# Shaping a nanobody against a RelE/ParE family toxin

The target is a RelE/ParE family toxin from a type II toxin-antitoxin system of Planctomycetota, possibly a single domain of the protein.

Target sequence: MSLPVVLGPRAQADLRDAFTWYEQQQAGLGRRCLADIGVTFRHIGLFPQGYQQVEGDVRAAPTHRFPYRVYYRLLANEVYVLGVLPDRTDPRHHQRRLARD

Starting nanobody: QVQLVESGGGSVQAGGSLRLSCAASGNVSSLIVMGWFRQGPGKEREGVASISLRKGTTYYTDSVKGRFTISQDNAKNTIYLQMNSLKPEDTAMYFCAGIRASYDFALVNPSDAYWGRGTQVTVSS

Predicted complex (target, then binder):
């Protein structure tokens, strides 16, 4: 029914960074942030072409409650997540970093 | 738990319109995204439209853009799919789906989606 969502090594590090930052702001907030990112991953898996391409074949999906964007490629049999970065960061900077992965 | 109930399906001629409704009940505050999926004869279920309940942002598959509109009524915990300019290709069982927040670290766990029983839409030429 849905495509599997596979996290690249940068995306895995981004999740740890997002968790750590919000947990330092308030206990429990990191968990809520990761839950919101998880909803976004599941939405992408169920609706992989629902988000606009932002650079080449890379698509960006905003999270629903927290200010993050999920950057991914839609491959033949999976969604490959390149990174999960804050909205306030320059998208051109994010695109250059995602291209290195 | 969340229960989703679709209504508004039926038969129409090509070019006609239908409006689907999906009412959510139970622990509805946990829902983050709701949407419509469809399954035609001999086909896999595909996404049609979805809405971020907090942001109001909408998403559509290409084949329905400009013809279908998803909307929400938060007071009634209901989403709608207005389907205009219907084509025989739109014939399918239409399912409502909901995605809730999960507080487990298993971020890709598919068990967080809720599905309705579906409502049939049939478009004759």
């Amino acid at each position: 029914m849905s495509l599997p969502v596979v996290l690249g090594p940068r995306a895995q590090a981004d999740l740890r960074d997002a968790f750590t930052w919000y947990e330092q702001q308030q206990a429990g907030l990191g968990r809520r942030c990761l839950a919101d990112i998880g909803v976004t991953f599941r939405h992408i898996g169920l609706f992989p072409q629902g988000y606009q391409q932002v650079e080449g074949d890379v698509r960006a999906a905003p999270t629903h409650r927290f200010p993050y964007r999920v950057y991914y490629r839609l491959l033949a049999n999976e969604v490959y997540v390149l990174g999960v970065l804050p909205d306030r960061t320059d998208p051109r900077h994010h695109q250059r970093r995602l291209a290195r992965d | 738990q969340v229960q989703l109930v679709e209504s508004g399906g039926g038969s129409v001629q090509a070019g006609g319109s239908l409006r689907l409704s999906c009412a959510a009940s139970g622990n509805v505050s946990s829902l983050i995204v709701m949407g419509w999926f469809r399954q035609g004869p001999g086909k896999e279920r595909e996404g049609v439209a979805s809405i971020s309940l907090r942001k109001g942002t909408t998403y559509y598959t290409d084949s329905v853009k400009g013809r279908f509109t998803i909307s929400q009524d938060n007071a009634k915990n209901t989403i709608y799919l207005q389907m205009n300019s219907l084509k025989p290709e739109d014939t399918a069982m239409y399912f409502c789906a909901g995605i809730r927040a999960s507080y487990d670290f298993a971020l890709v766990n598919p068990s967080d989606a809720y599905w309705g029983r579906g409502t049939q839409v049939t478009v004759s030429s």

The site spans a helical face of the target, including A35, V39, R42 and H43, along with strand residue V5 and loop residues such as F47, H64 and R65. Numbering is sequential along each chain, not an antibody scheme.

All structures and binding effects here are computed, not measured. Each step mutates the current lead, initially the starting nanobody, and is compared with it.

## Step 1: S50->A, S102->H, S111->K

What is the expected effect of S50->A, S102->H and S111->K on binding?

Prediction: Greatly diminished binding, with no reliable placement on the target. In the current lead, CDR2's S50 hydrogen-bonds to target H43 and rests against F47, while CDR3's S102 and S111 graze target A35 and R42, respectively. Alanine cannot make that bond, and lysine might repel R42, but their effects cannot be separated.

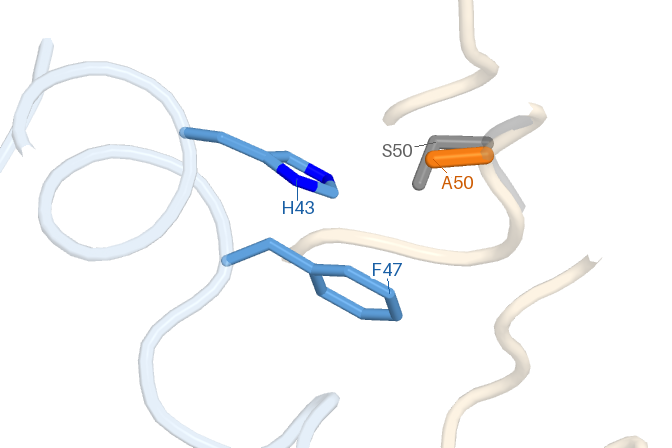
S50->A beside target H43 and F47, with the old side chain gray, the new one orange and target residues blue. Throughout, dashed lines are the polar contacts of just the one model drawn; only those that persist from model to model count as bonds in the text.

## Step 2: S50->Q, R54->T, I99->L

Do S50->Q, R54->T and I99->L give better affinity than the current lead has?

Prediction: No, far poorer affinity, and an uncertain binding position. CDR3's I99 ordinarily nestles among target V39, R42, H43 and L46, where leucine's different branching may fit badly. Glutamine may be too long to reproduce S50's hydrogen bond. Threonine removes a positive charge near target R65, with unknown effect.

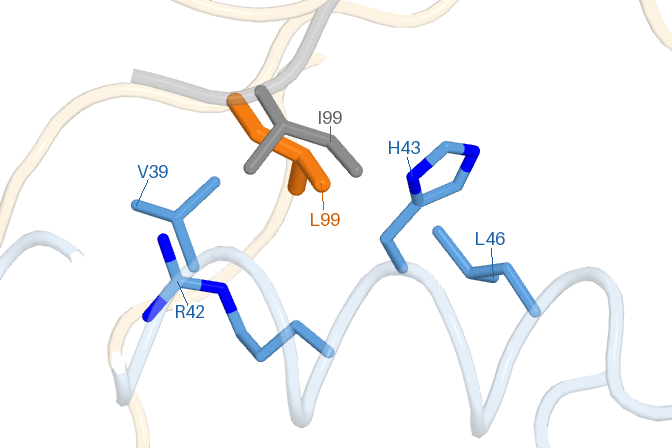
I99->L among target V39, R42, H43 and L46.

## Step 3: I32->Y, F105->A, L107->P

Are I32->Y, F105->A and L107->P favourable or unfavourable for binding?

Prediction: Strongly favourable, and this becomes the current lead. In CDR1, Y32 keeps isoleucine's contacts with target V39 and H64 and also reaches D36 and R65. In CDR3, A105 gives up phenylalanine's hold on target F19 and L34, while P107 settles against target L15, L34 and F41, where leucine had no lasting contact. Both broader coverage and a stiffer loop could contribute.

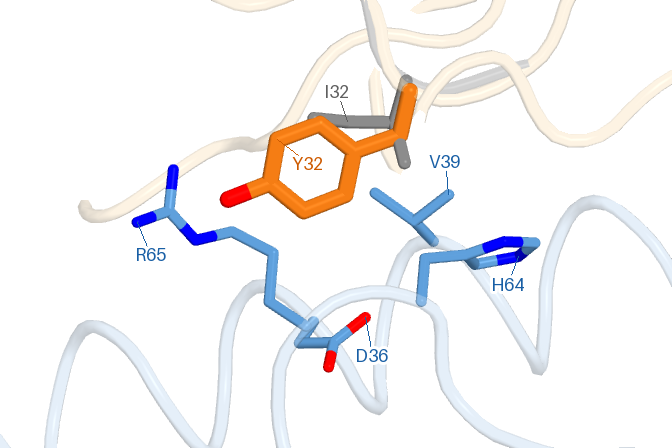
I32->Y with target D36, V39, H64 and R65.

## Step 4: Y32->M, V33->A, Y59->F

How are Y32->M, V33->A and Y59->F expected to affect binding?

Prediction: They diminish it greatly, leaving no dependable model of the complex. Methionine replaces the ring spanning target D36, V39, H64 and R65. Alanine shortens a side chain touching target H43 and H64, and phenylalanine removes CDR2's hydroxyl near target H43, F47 and Y51. Any of these could loosen the fit.

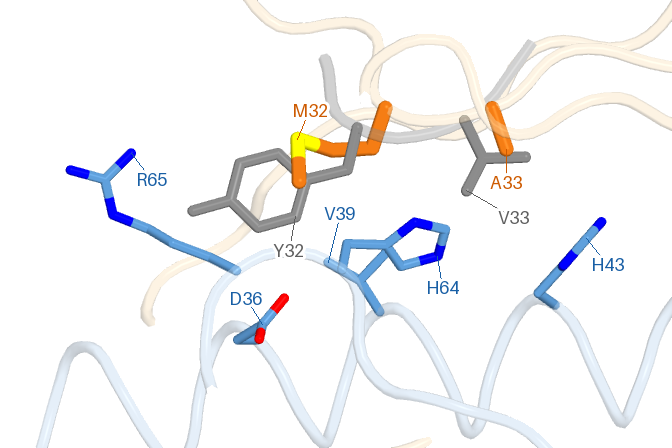
Y32->M and V33->A with target D36, V39, H43, H64 and R65.

## Step 5: P107->L

Does P107->L improve on the current lead's affinity?

Prediction: No, much poorer affinity. The restored leucine touches target L34 but misses L15 and F41, and new contacts from binder F37 and Y59 to target F47 and G50 do not compensate. This reversal isolates proline's value. Its ring restricts the backbone, plausibly holding CDR3 against this hydrophobic patch.

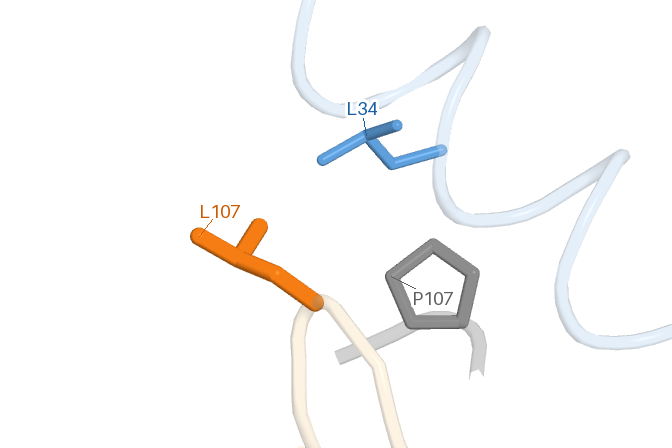
P107->L near target L34, with the old binder laid onto the new pose.

## Step 6: S102->G

Is S102->G favourable or unfavourable for binding?

Prediction: Unfavourable. Serine's light touch on target A35 disappears, and neighbouring binder Y103 leaves target R32 and A35. The backbone at binder S29 and L31 gains hydrogen bonds to target R65, but the balance is still a loss. Glycine may make CDR3 too flexible.

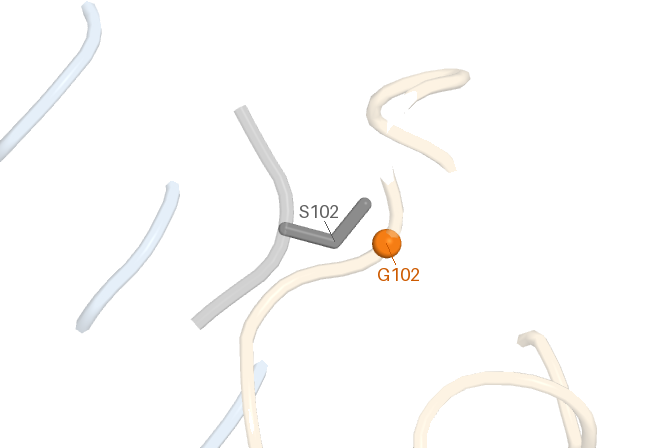
S102->G, with no target residue close enough to draw.

## Step 7: V33->H, Y103->E, V108->D

What should V33->H, Y103->E and V108->D do to binding?

Prediction: Diminish it greatly. Binder H33 keeps valine's contacts and adds a hydrogen bond to target H64. E103, however, only skims target R31, R32 and A35, where tyrosine leaned on the latter two. D108 puts a charge against hydrophobic target L7, which may be costly. Binder Y32 also loses target D36 while bonding to R65. No single cause is isolated.

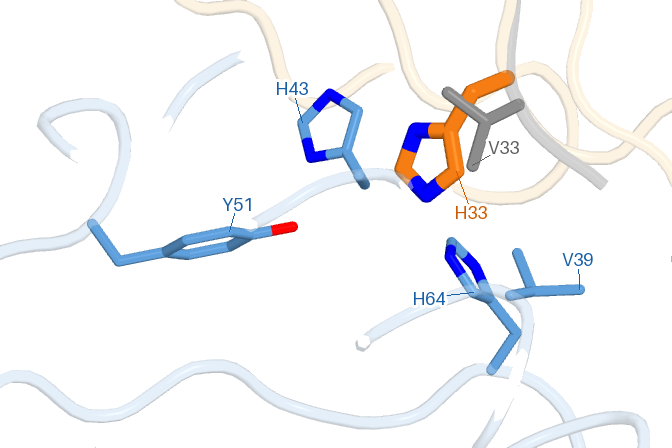
V33->H with target V39, H43, Y51 and H64.

## Step 8: R54->I

Does R54->I give this binder better affinity than the current lead?

Prediction: Yes, better affinity, and it is carried forward. The CDR2 arginine sat close to target R65, positive against positive. Isoleucine lies against both target H64 and R65 without that charge, so relief of repulsion is a likely explanation. Binder Y32 also gains a hydrogen bond to R65, and binder F37 and Y59 reach target F47 and G50, respectively.

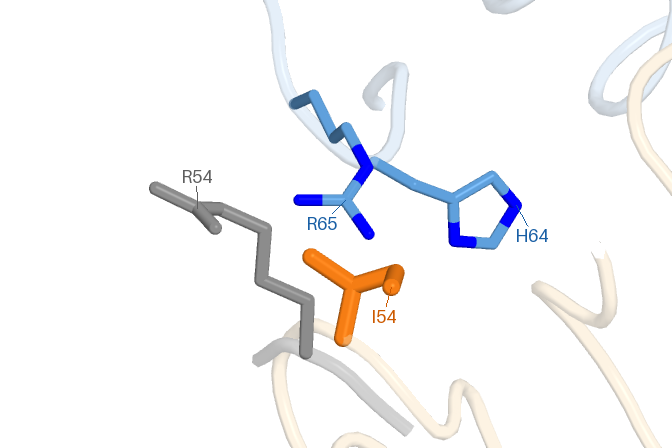
R54->I beside target H64 and R65.

## Step 9: A106->N

Does A106->N work for or against binding?

Prediction: Neither; it looks neutral. This CDR3 position makes no persistent contact with the target as alanine or asparagine, which probably explains the tolerance. Binder P107 loses target F41 without evident cost. The current lead keeps A106.

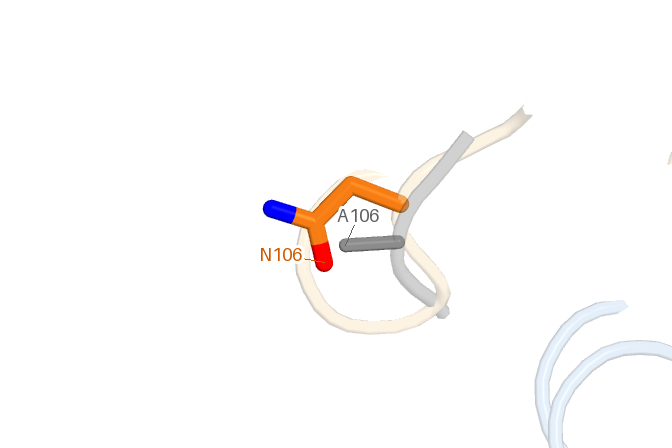
A106->N, with no target residue near enough to show.

## Step 10: S52->M, K55->R, S102->G

What effect on binding is expected from S52->M, K55->R and S102->G?

Prediction: A large loss, with no trustworthy binding position. Methionine removes the hydroxyl with which CDR2's S52 bonds to target H64, and adds bulk. Arginine preserves the charge of K55, which bonds to target T63's backbone and touches H64. G102 was already unfavourable alone, so the loss cannot be assigned to the CDR2 mutations.

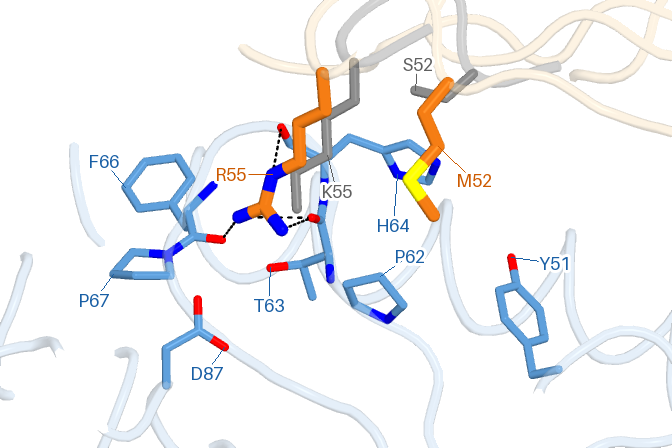
K55->R and S52->M near target residues including P62, T63, H64 and F66.

## Step 11: K55->R, V108->N, N109->S

Do K55->R, V108->N and N109->S raise affinity above the current lead's?

Prediction: Yes, better affinity, and all three are kept. Binder R55 preserves lysine's contacts with target T63 and H64. N108 touches target L15 as well as L7, and S109 brushes target G38 and F41, where asparagine had no stable partner.

Although binder P107 loses target F41, P110 gains F41 and V5, and S111 forms a backbone-to-backbone hydrogen bond with target G38. This suggests a better-seated CDR3, though no one mutation can take the credit.

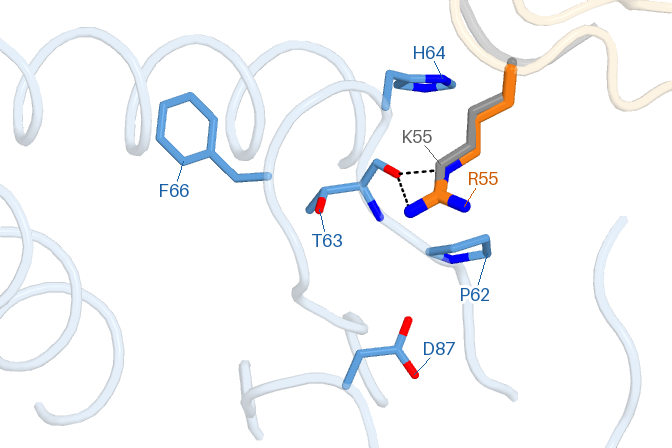
K55->R with target P62, T63, H64, F66 and D87.

## Step 12: S50->I

Is S50->I favourable or unfavourable for binding?

Prediction: Strongly unfavourable, and the binder can no longer be placed with confidence. Isoleucine cannot supply serine's hydrogen bond to target H43, and its branched side chain may crowd the space beside F47. Here a change at position 50 alone is enough for a large loss.

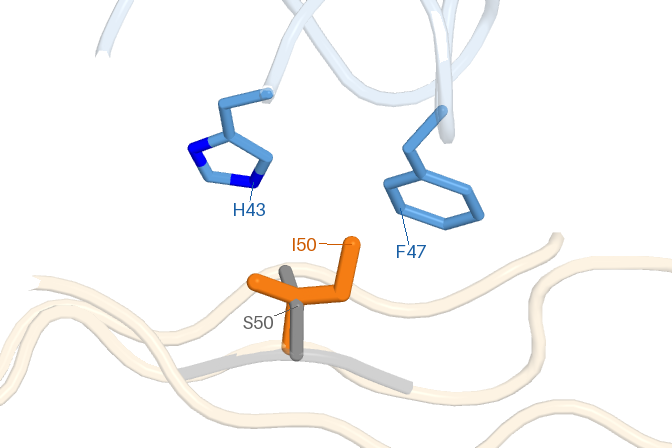
S50->I next to target H43 and F47.

## Step 13: Y103->Q

What is the expected effect of Y103->Q on binding?

Prediction: Essentially none, so Y103 stays. Glutamine trades target R32 and A35 for R31. Binder P110 loses target V5, F41 and R42, while P107 gains target L15 and F41 and N108 bonds to V5's backbone. These exchanges appear to cancel, so the aromatic ring seems dispensable.

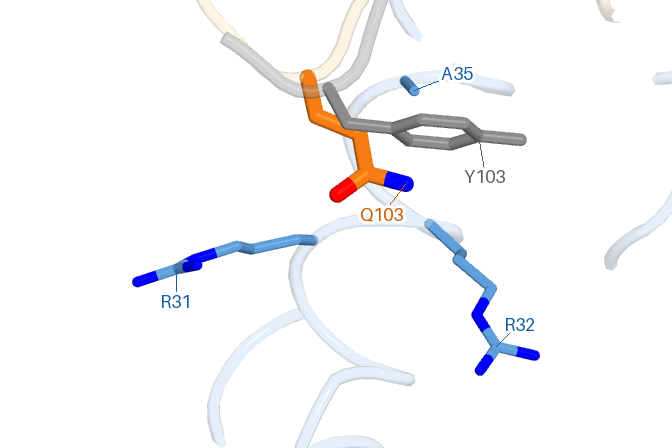
Y103->Q with target R31, R32 and A35.

## Step 14: S50->Y

Does S50->Y give better affinity than the current lead has?

Prediction: No, poorer affinity. Tyrosine rests against target H43 and F47 but lacks serine's hydrogen bond to H43. Since this large ring fares better than isoleucine, size alone cannot explain position 50. A precisely placed hydroxyl is the likelier requirement.

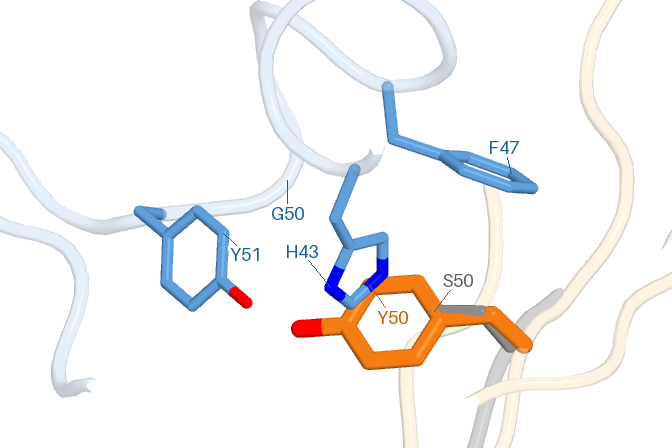
S50->Y with target H43, F47, G50 and Y51.

## Step 15: S29->K, Y103->V, S111->T

Are S29->K, Y103->V and S111->T favourable or unfavourable together?

Prediction: Very unfavourable. CDR1's K29 brings a like charge within grazing distance of target R65, and V103 exchanges contact with target R32 and A35 for a faint touch on R31. T111 loses serine's hydrogen bonds with target G38, V39 and R42. Binder P107, N108 and S109 find new partners as P110 leaves target V5 and F41. Threonine's extra methyl may unseat the loop, but it is not tested alone.

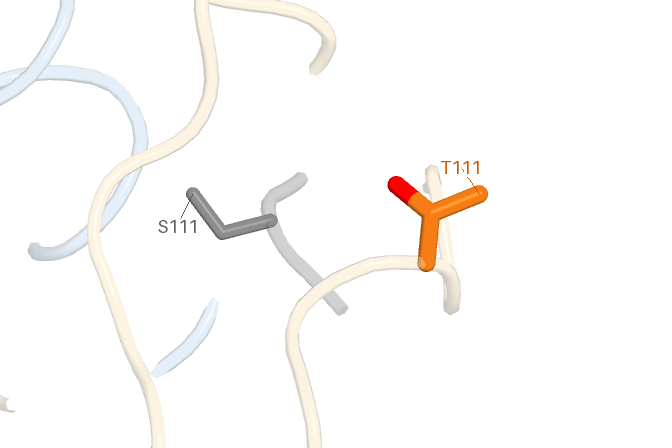
S111->T with the old binder laid onto the new pose and no target residue close enough to draw.

## Step 16: S50->L, R55->H, A101->T

How should S50->L, R55->H and A101->T affect binding?

Prediction: They diminish it greatly, and the complex becomes uncertain. Leucine cannot hydrogen-bond to target H43. Histidine may be too short to reach target T63's backbone as arginine does, and threonine adds bulk where CDR3's A101 just meets target A35 and V39. Their individual effects are unresolved.

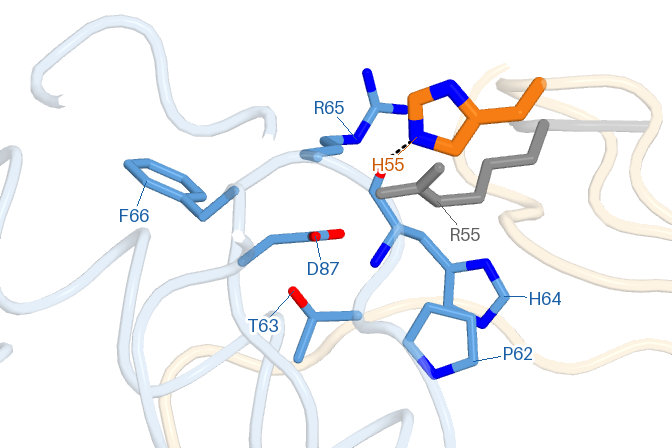
R55->H near target residues including T63, H64, R65 and D87.

## What this target wants from a binder

The best design comes from step 11 and carries I32->Y, R54->I, K55->R, F105->A, L107->P, V108->N and N109->S. It is predicted to bind far better than the starting nanobody, with a confidently modelled interface.

Final sequence: QVQLVESGGGSVQAGGSLRLSCAASGNVSSLYVMGWFRQGPGKEREGVASISLIRGTTYYTDSVKGRFTISQDNAKNTIYLQMNSLKPEDTAMYFCAGIRASYDAAPNSPSDAYWGRGTQVTVSS

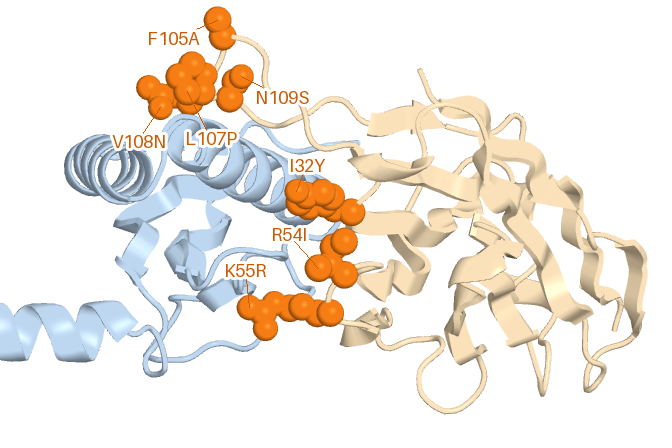
The final complex, with the target pale blue, the binder pale orange and side chains that differ from the start as orange spheres.

Single mutations give the clearest guidance. The predictions favour a small hydroxyl at binder position 50 for target H43, uncharged isoleucine at 54 beside target H64 and R65, proline at 107 against target L34, and serine over glycine at 102.

Less directly, they favour keeping binder Y32's broad ring across target V39, H64 and R65, with V33 and S52 also meeting H64 and a long hydrogen-bond donor at 55 reaching target T63. Hydrophobic binder I99 and framework F37 and W115 cover target L46, while binder P110 and S111 seat CDR3 along the target helix from G38 to R42. Binder positions 103 and 106 accept glutamine and asparagine, respectively.

The predictions argue against replacing binder S50 or P107, placing positive charge beside target R65, and adding hydrogen bonds or contacts at the expense of the existing fit.